Engineer: The surface this nanobody covers on its target, a PqqD family protein from Eubacterium, is made of strands and loops with a helix alongside.

The target sequence is: MKIKQGFILRNVAGNNVVVPVGEATIDFNGMMSLNETGAFLFEKMIEGTTKEQLIEQLMSQYEIDADTAKNDVEEFIEKVKKENLFE

The starting nanobody is: EVQLVESGGGLVQPGGSLRLSCAASGFTSDDYLGSWVRQAPGKGLEWVAVIHEDSGEADYVDSVKGRFTISRDNAKKSLYLQMNSLRAEDTAVYYCARMPLSGVMFQSWSDVRGQGTLVTVSS

Co-folded model of the target and the binder:
């Protein structure tokens, strides 16, 4: 899983937002706000990652169990997929 | 539902200045990011600037840093964009938008923007 080129993550007064730049502006007409967990996962997706790596990284970062981490990762992947942000 | 009305556009020479205004109504007491976006002829909507309306902290696309300043007046429910050192590539229709801060959420600019105001930078 890798985020399309032309999406950047900005933090404005502690608020995480994804904005399109360059060619991404043609197909993406908006902003996406993210909570802290979402911003953590999104940064990994910018570099390219797997669902399994995201689950492990979320568990390590937040000391949560595997079922909770899996559910949270799957929910977030579906939100990102809904907006057509994956390559 | 939210309503936004942009004004202050016009024809200006390169190096000139304009100040855009955005009047907002229909918004709740939520915390918002205010933004300016622009659309040059034949191109998509480009994010220009964003401001956290409660704190006043702002950020900008690299191409306008040092030339543009976003601001707000919460009492008047207004956003502003001061544009200095204008260049031909700044020619576009400028729109304002306001996005409520709530969890993980996509906000389309076409849902929360006005009709726009045209800025033409030409010698």
């Amino acid at each position: 899983m890798k985020i399309k080129q032309g999406f950047i993550l900005r933090n404005v007064a502690g608020n995480n937002v994804v904005v399109p730049v360059g060619e991404a502006t043609i197909d993406f007409n908006g902003m996406m706000s993210l909570n802290e967990t979402g911003a953590f996962l999104f940064e990994k997706m910018i570099e390219g990652t797997t669902k399994e790596q995201l689950i492990e990284q979320l568990m390590s970062q937040y000391e949560i169990d595997a079922d909770t981490a899996k559910n949270d990762v799957e929910e977030f992947i579906e939100k990102v997929k809904k907006e057509n942000l994956f390559e | 539902e939210v309503q936004l009305v942009e004004s202050g556009g016009g024809l200006v020479q390169p190096g000139g200045s304009l100040r855009l205004s955005c009047a907002a109504s229909g918004f709740t007491s939520d915390d918002y990011l205010g933004s300016w976006v622009r659309q040059a002829p034949g191109k998509g909507l480009e994010w220009v600037a964003v401001i956290h309306e409660d704190s006043g902290e702002a950020d900008y696309v690299d191409s306008v840093k040092g030339r543009f300043t976003i601001s707000r007046d919460n009492a008047k429910k207004s956003l502003y964009l001061q544009m200095n050192s204008l260049r031909a590539e700044d020619t576009a229709v400028y729109y304002c938008a306001r996005m409520p801060l709530s969890g993980v959420m996509f906000q389309s600019w076409s849902d929360v923007r006005g009709q726009g105001t045209l800025v033409t930078v030409s010698s």

How do they meet?

Analyst: All the structures and binding effects here are computed, not measured. Numbering is sequential along each chain, with no antibody scheme. The binder's CDR3 loop pairs its backbone with target N29, M31 and S33 and reaches target F76, K79 and E83 on the helix. CDR2 covers target V12 and A13, while the binder's framework residue D59 forms a salt bridge with target R10.

Engineer: What does Q107->Y in CDR3 do?

Analyst: Predicted binding is stronger, and this design becomes the baseline. Tyrosine keeps glutamine's backbone hydrogen bond with target M31, while binder L45 and S108 lose their contacts with target N29. These contacts do not explain the gain.

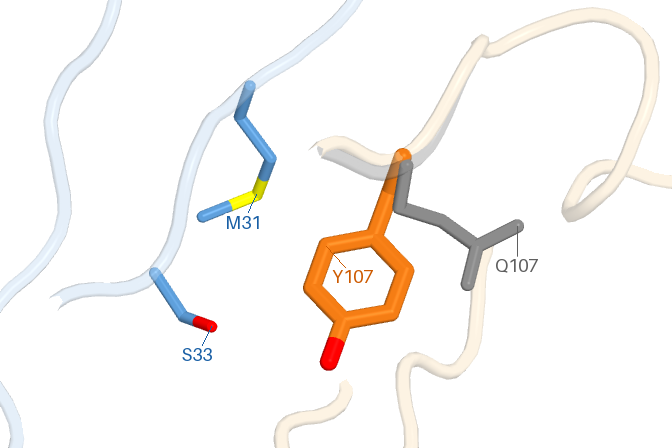
Q107->Y beside target M31 and S33, with the old side chain gray, the new one orange and target residues blue. These views use one predicted model apiece and draw its polar contacts as dashes; the description keeps to bonds found in a majority of the models.

Engineer: How about Y107->L/W109->H?

Analyst: The calculation disfavors it. The binder shifts, and L107 trades the backbone bond with target M31 for packing against M32, L34 and K79. Binder H109 hydrogen-bonds to target E83, abandoning tryptophan's hold on N29, G30 and M31. The lost backbone pairing may outweigh the new contacts.

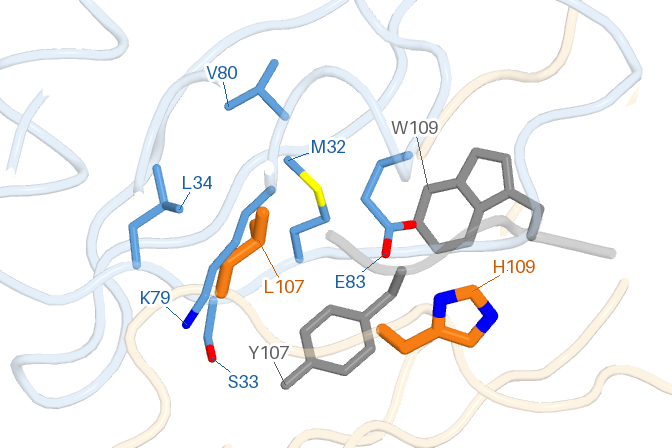
Y107->L/W109->H near target M32, L34, K79 and E83, with the old binder laid onto the new pose.

Engineer: And F106->L/Y107->Q?

Analyst: The modelled interface deteriorates. Binder F106 lies against target F28, G30, M31 and E83, whereas leucine, in a shifted pose, meets M32, L34, F76 and K79. The backbone at binder 107 now pairs with target S33 instead of M31. This design also undoes the earlier gain, so leucine cannot take all the blame.

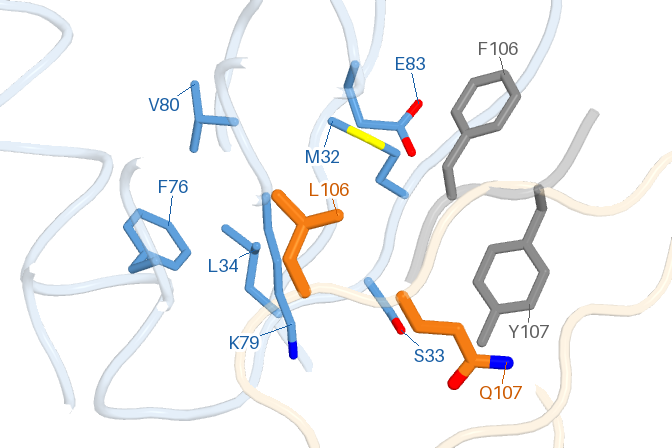
F106->L/Y107->Q near target S33, L34, F76 and K79, with the old binder laid onto the new pose.

Engineer: What happens with H52->M/M99->Y, in CDR2 and CDR3?

Analyst: This design is predicted to bind more weakly. Binder 52 still touches target A13, binder 99 still touches target M31, and binder D59 adds packing against target R10. Nothing there accounts for the loss.

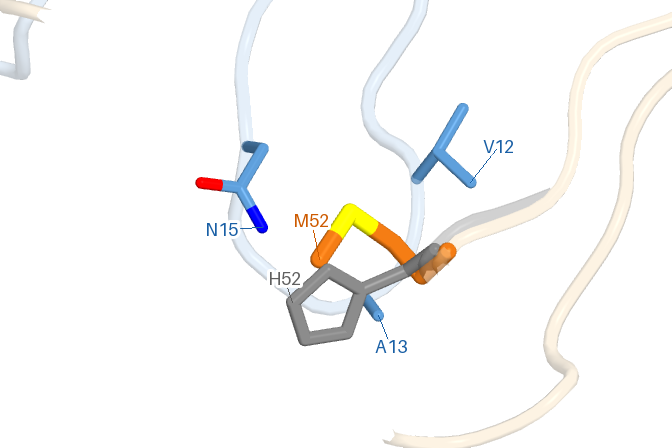
H52->M beside target V12, A13 and N15.

Engineer: What about L101->I/F106->Q, both in CDR3?

Analyst: Predicted binding is weaker. Isoleucine keeps leucine's contact with target N15, but glutamine only grazes target M31 and M32, where phenylalanine covers a broad patch. Binder V104 also loses target F76, and binder M105 loses a hydrogen bond to target S33. Replacing a flat ring with a flexible polar group is the likely cost.

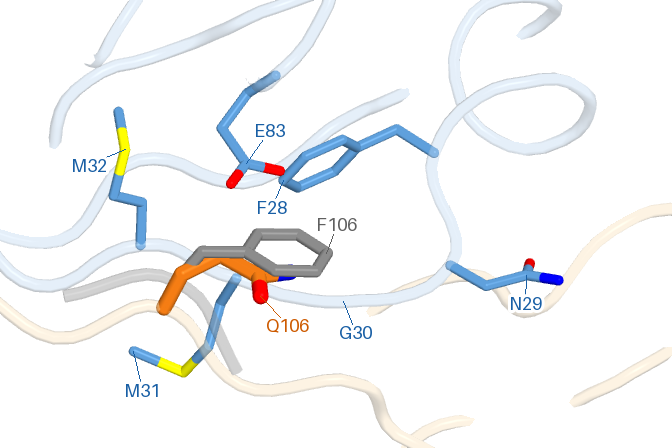
F106->Q among target F28, G30, M31, M32 and E83.

Engineer: And L101->I/M105->V?

Analyst: The modelled interface improves, and both edits join the baseline. Binder 101 stays against target N15, and binder 105 retains its backbone bonds with target S33. Binder L33 gains contact with target N15, and binder S102 bonds to target S33. Valine's branched side chain suits an extended backbone and may steady the pairing, though neither edit is seen alone.

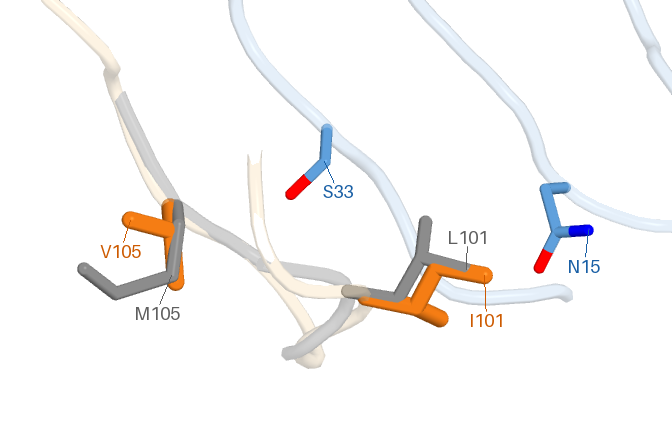
L101->I/M105->V beside target N15 and S33.

Engineer: How does E57->D in CDR2 fare?

Analyst: Predicted binding is essentially unchanged, so the baseline keeps E57. The shorter acid still rests against target V12 and A13 and hydrogen-bonds to the A13 backbone, apparently doing the same job.

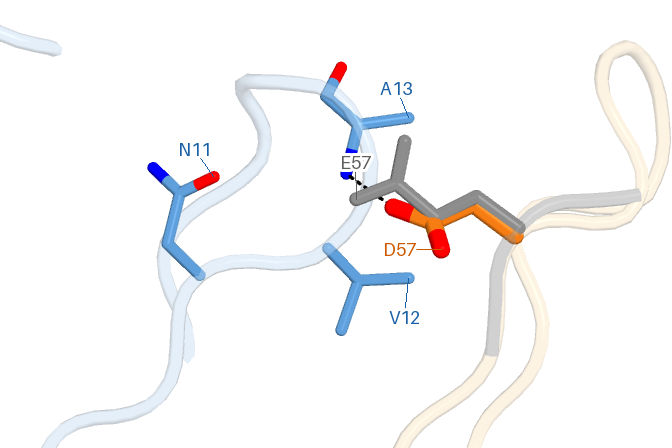
E57->D beside target N11, V12 and A13.

Engineer: What does V104->E in CDR3 give?

Analyst: It is disfavored by the calculation. Valine nestles against target L34, F76 and K79. Glutamate keeps L34, adds N35 and forms a salt bridge with K79, but loses F76. The charge pair probably does not repay the cost of drawing a carboxylate out of water into a largely nonpolar site.

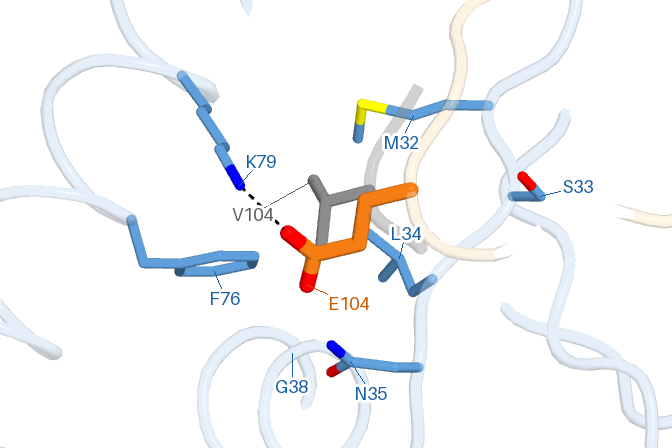
V104->E among target L34, N35, F76 and K79.

Engineer: And V104->H?

Analyst: Predicted binding is weaker than the baseline's. Histidine keeps target F76 and K79 and hydrogen-bonds to N35, but gives up L34, while binder G103 loses its bond to target S33. The polar ring seems to fit less well than compact valine.

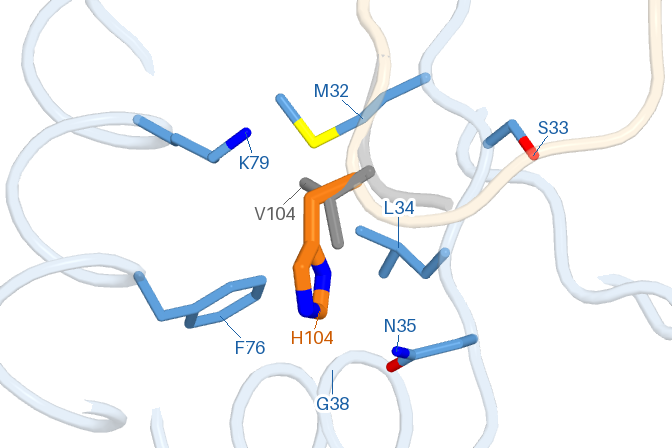
V104->H among target S33, L34, N35, F76 and K79.

Engineer: What comes of E57->D/W109->F?

Analyst: The modelled interface deteriorates. Phenylalanine preserves tryptophan's contacts with target N29, G30 and M31, while binder D57 this time loses target V12 and the hydrogen bond to A13. Since E57->D alone is neutral, the smaller ring is the likelier cause, although the edits may interact.

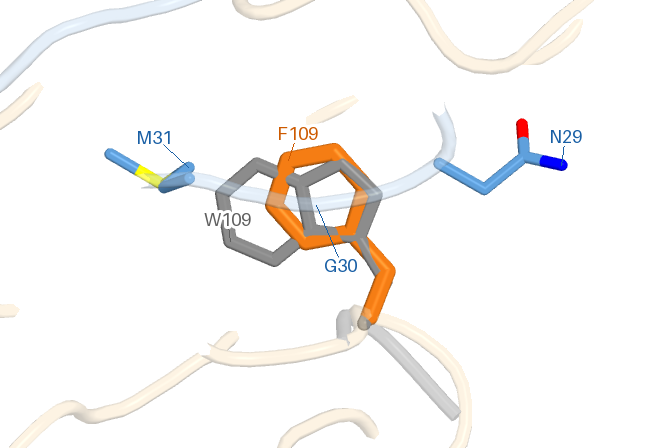
W109->F against target N29, G30 and M31.

Engineer: How about V104->W?

Analyst: The design is predicted to bind more weakly. Tryptophan reaches target F76 and K79 but not L34, and binder V105 loses a hydrogen bond to target S33. Its bulk may disturb the neighboring backbone. Like glutamate and histidine, it fails to touch target L34 and F76 together as valine does.

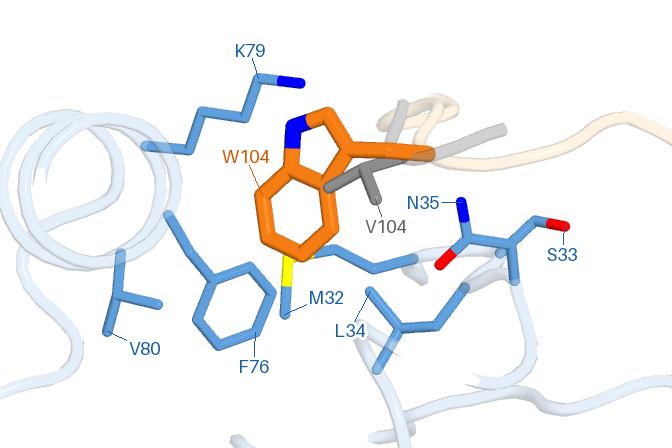
V104->W among target S33, L34, F76 and K79.

Engineer: What about A58->L/V105->D?

Analyst: The calculation strongly disfavors it. In the baseline, binder A58 in CDR2 only brushes target V12, and binder V105 pairs with target S33. The variant has no reliable predicted placement, so its contacts are unknown. Aspartate is a poor strand former and may upset the pairing, but leucine could contribute too.

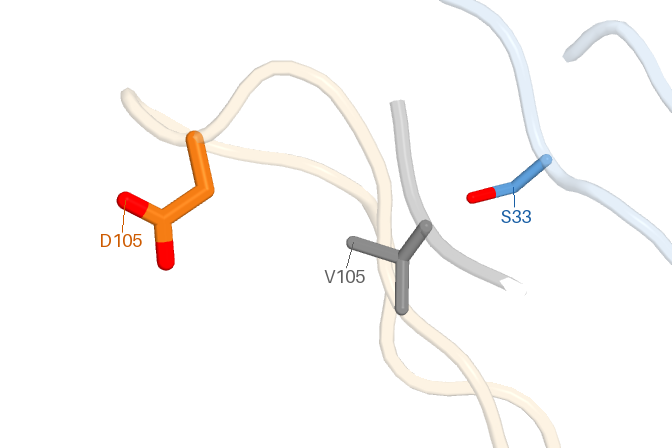
V105->D beside target S33, with the variant laid onto the earlier design's pose.

Engineer: And F106->W/Y107->M?

Analyst: This design is predicted to bind more tightly and becomes the baseline. Tryptophan keeps phenylalanine's contacts with target F28, G30, M31 and E83 and adds M32, while methionine retains the backbone bond with target M31. Binder M99 gains target V17, though binder S102 loses its bond to target S33. The broader ring plausibly covers the patch better, but the two edits cannot be separated.

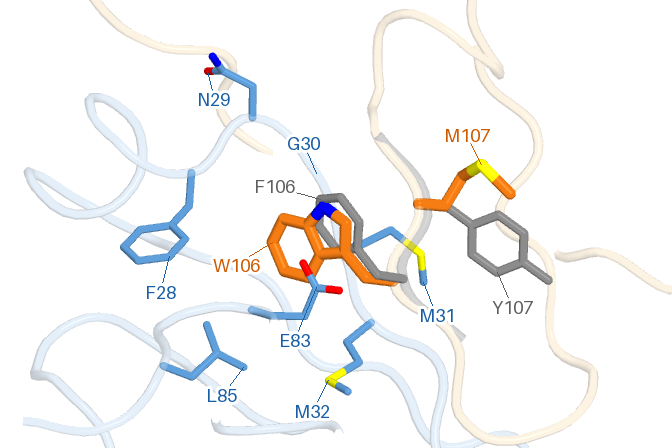
F106->W/Y107->M among target F28, G30, M31, M32 and E83.

Engineer: What does V105->L/W109->Q do?

Analyst: Predicted binding is far weaker. The binder moves, and both positions lose their backbone pairing, with target S33 and N29 respectively. Leucine merely skims target N35. Glutamine hardly reaches target M31 and M32, whereas tryptophan spans V19, N29, G30 and M31. The paired stretch of CDR3 appears to come loose at both ends.

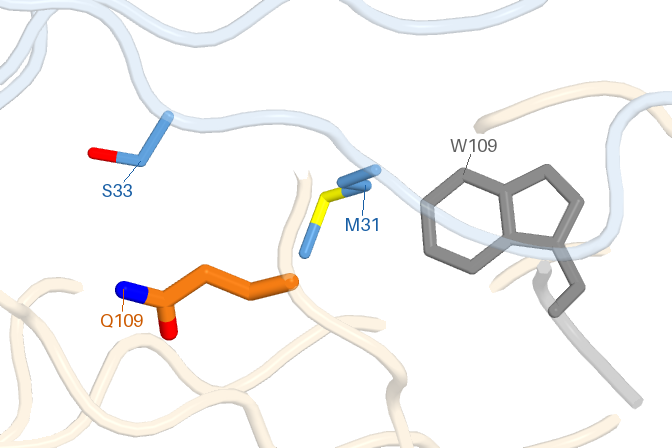
W109->Q near target M31 and S33, with the old binder laid onto the new pose.

Engineer: How does G103->S/V105->H fare?

Analyst: The modelled interface deteriorates sharply. Binder 103 keeps its bond to target S33. Histidine retains the backbone pairing with that serine but loses valine's additional hydrogen bond to it, and binder M99 leaves target V17. These modest changes hardly explain so large a drop. Losing glycine's flexibility or valine's strand preference might matter.

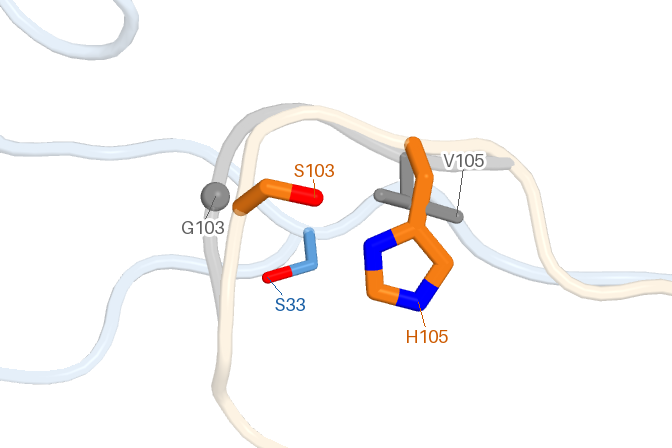
G103->S/V105->H beside target S33.

Engineer: And I101->V?

Analyst: It is disfavored by the calculation. Valine still touches target N15, and binder S102 and G103 even gain backbone bonds to target S33 and L34 respectively. The contacts leave the loss unexplained, though the shorter side chain may fill the space less fully.

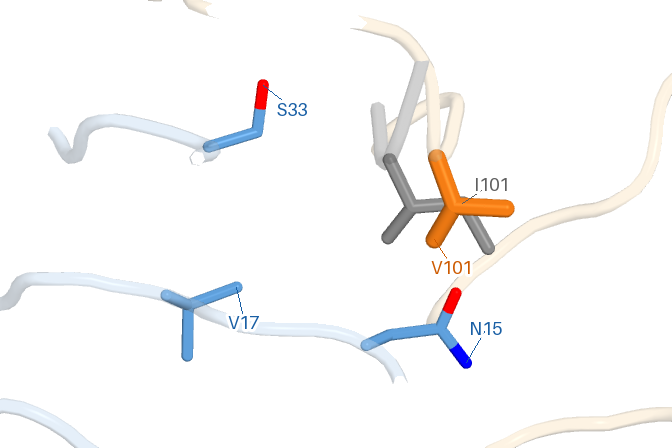
I101->V near target N15, V17 and S33.

Engineer: What happens with I101->Y/V105->D?

Analyst: Predicted binding is much weaker. No dependable arrangement emerges, so the fate of the contacts with target N15 and S33 is unknown. Both designs containing V105->D behave this way, which casts suspicion on aspartate without isolating it.

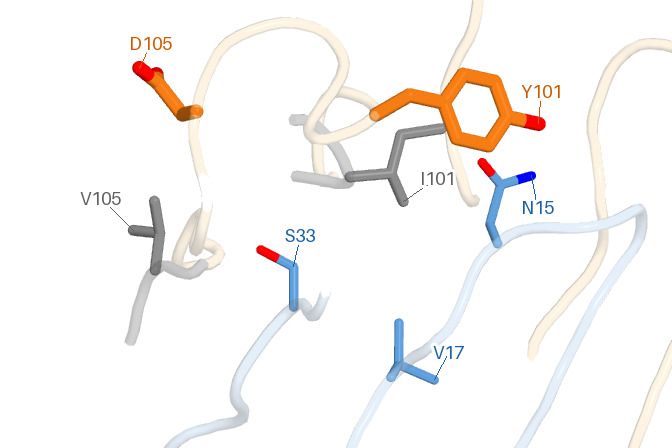
I101->Y/V105->D near target N15, V17 and S33, with the variant laid onto the earlier design's pose.

Engineer: What about S108->I in CDR3?

Analyst: The modelled interface deteriorates greatly. Serine and isoleucine alike make only glancing contact with target N29 and G30, and binder M99 loses target V17. That explains little, but a bulky nonpolar group between the binder's backbone-paired 107 and 109 could strain the loop.

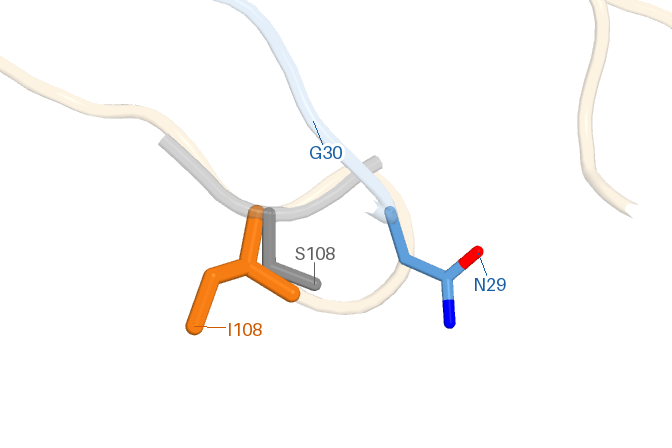
S108->I beside target N29 and G30.

Engineer: Which design comes out best overall?

Analyst: The one carrying L101->I/M105->V/F106->W/Q107->M relative to the start, with methionine replacing the interim tyrosine. All these edits lie in CDR3, and predicted binding is far stronger than for the starting nanobody, with a confidently modelled interface.

Its sequence is: EVQLVESGGGLVQPGGSLRLSCAASGFTSDDYLGSWVRQAPGKGLEWVAVIHEDSGEADYVDSVKGRFTISRDNAKKSLYLQMNSLRAEDTAVYYCARMPISGVVWMSWSDVRGQGTLVTVSS

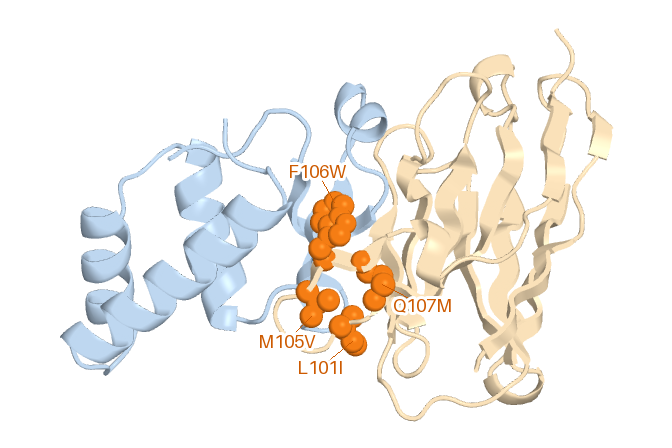
The whole final complex, with the target pale blue, the binder pale orange and side chains that differ from the start as orange spheres.

Engineer: So what does this target want from a binder?

Analyst: The predictions favor a CDR3 whose backbone at 105, 107 and 109 pairs with target S33, M31 and N29. Along that stretch of the binder they prefer valine at 105 and large aromatics at 106 and 109, with tryptophans covering the target around F28 to M32. Methionine at binder 107 is favored in company with W106.

They also favor compact, nonpolar valine at binder 104, against target L34, F76 and K79, isoleucine over valine at binder 101, against target N15, and serine over isoleucine at binder 108. Outside CDR3, either acid serves at binder 57, and binder D59 and D62 form modelled salt bridges with target R10, though no edit tests them.

The calculation disfavors charged, polar or bulky replacements at binder 104, even when they add a salt bridge or hydrogen bond. On the evidence of paired edits, it also argues against shrinking the binder's aromatics at 106 or 109, and against aspartate, histidine or leucine at 105.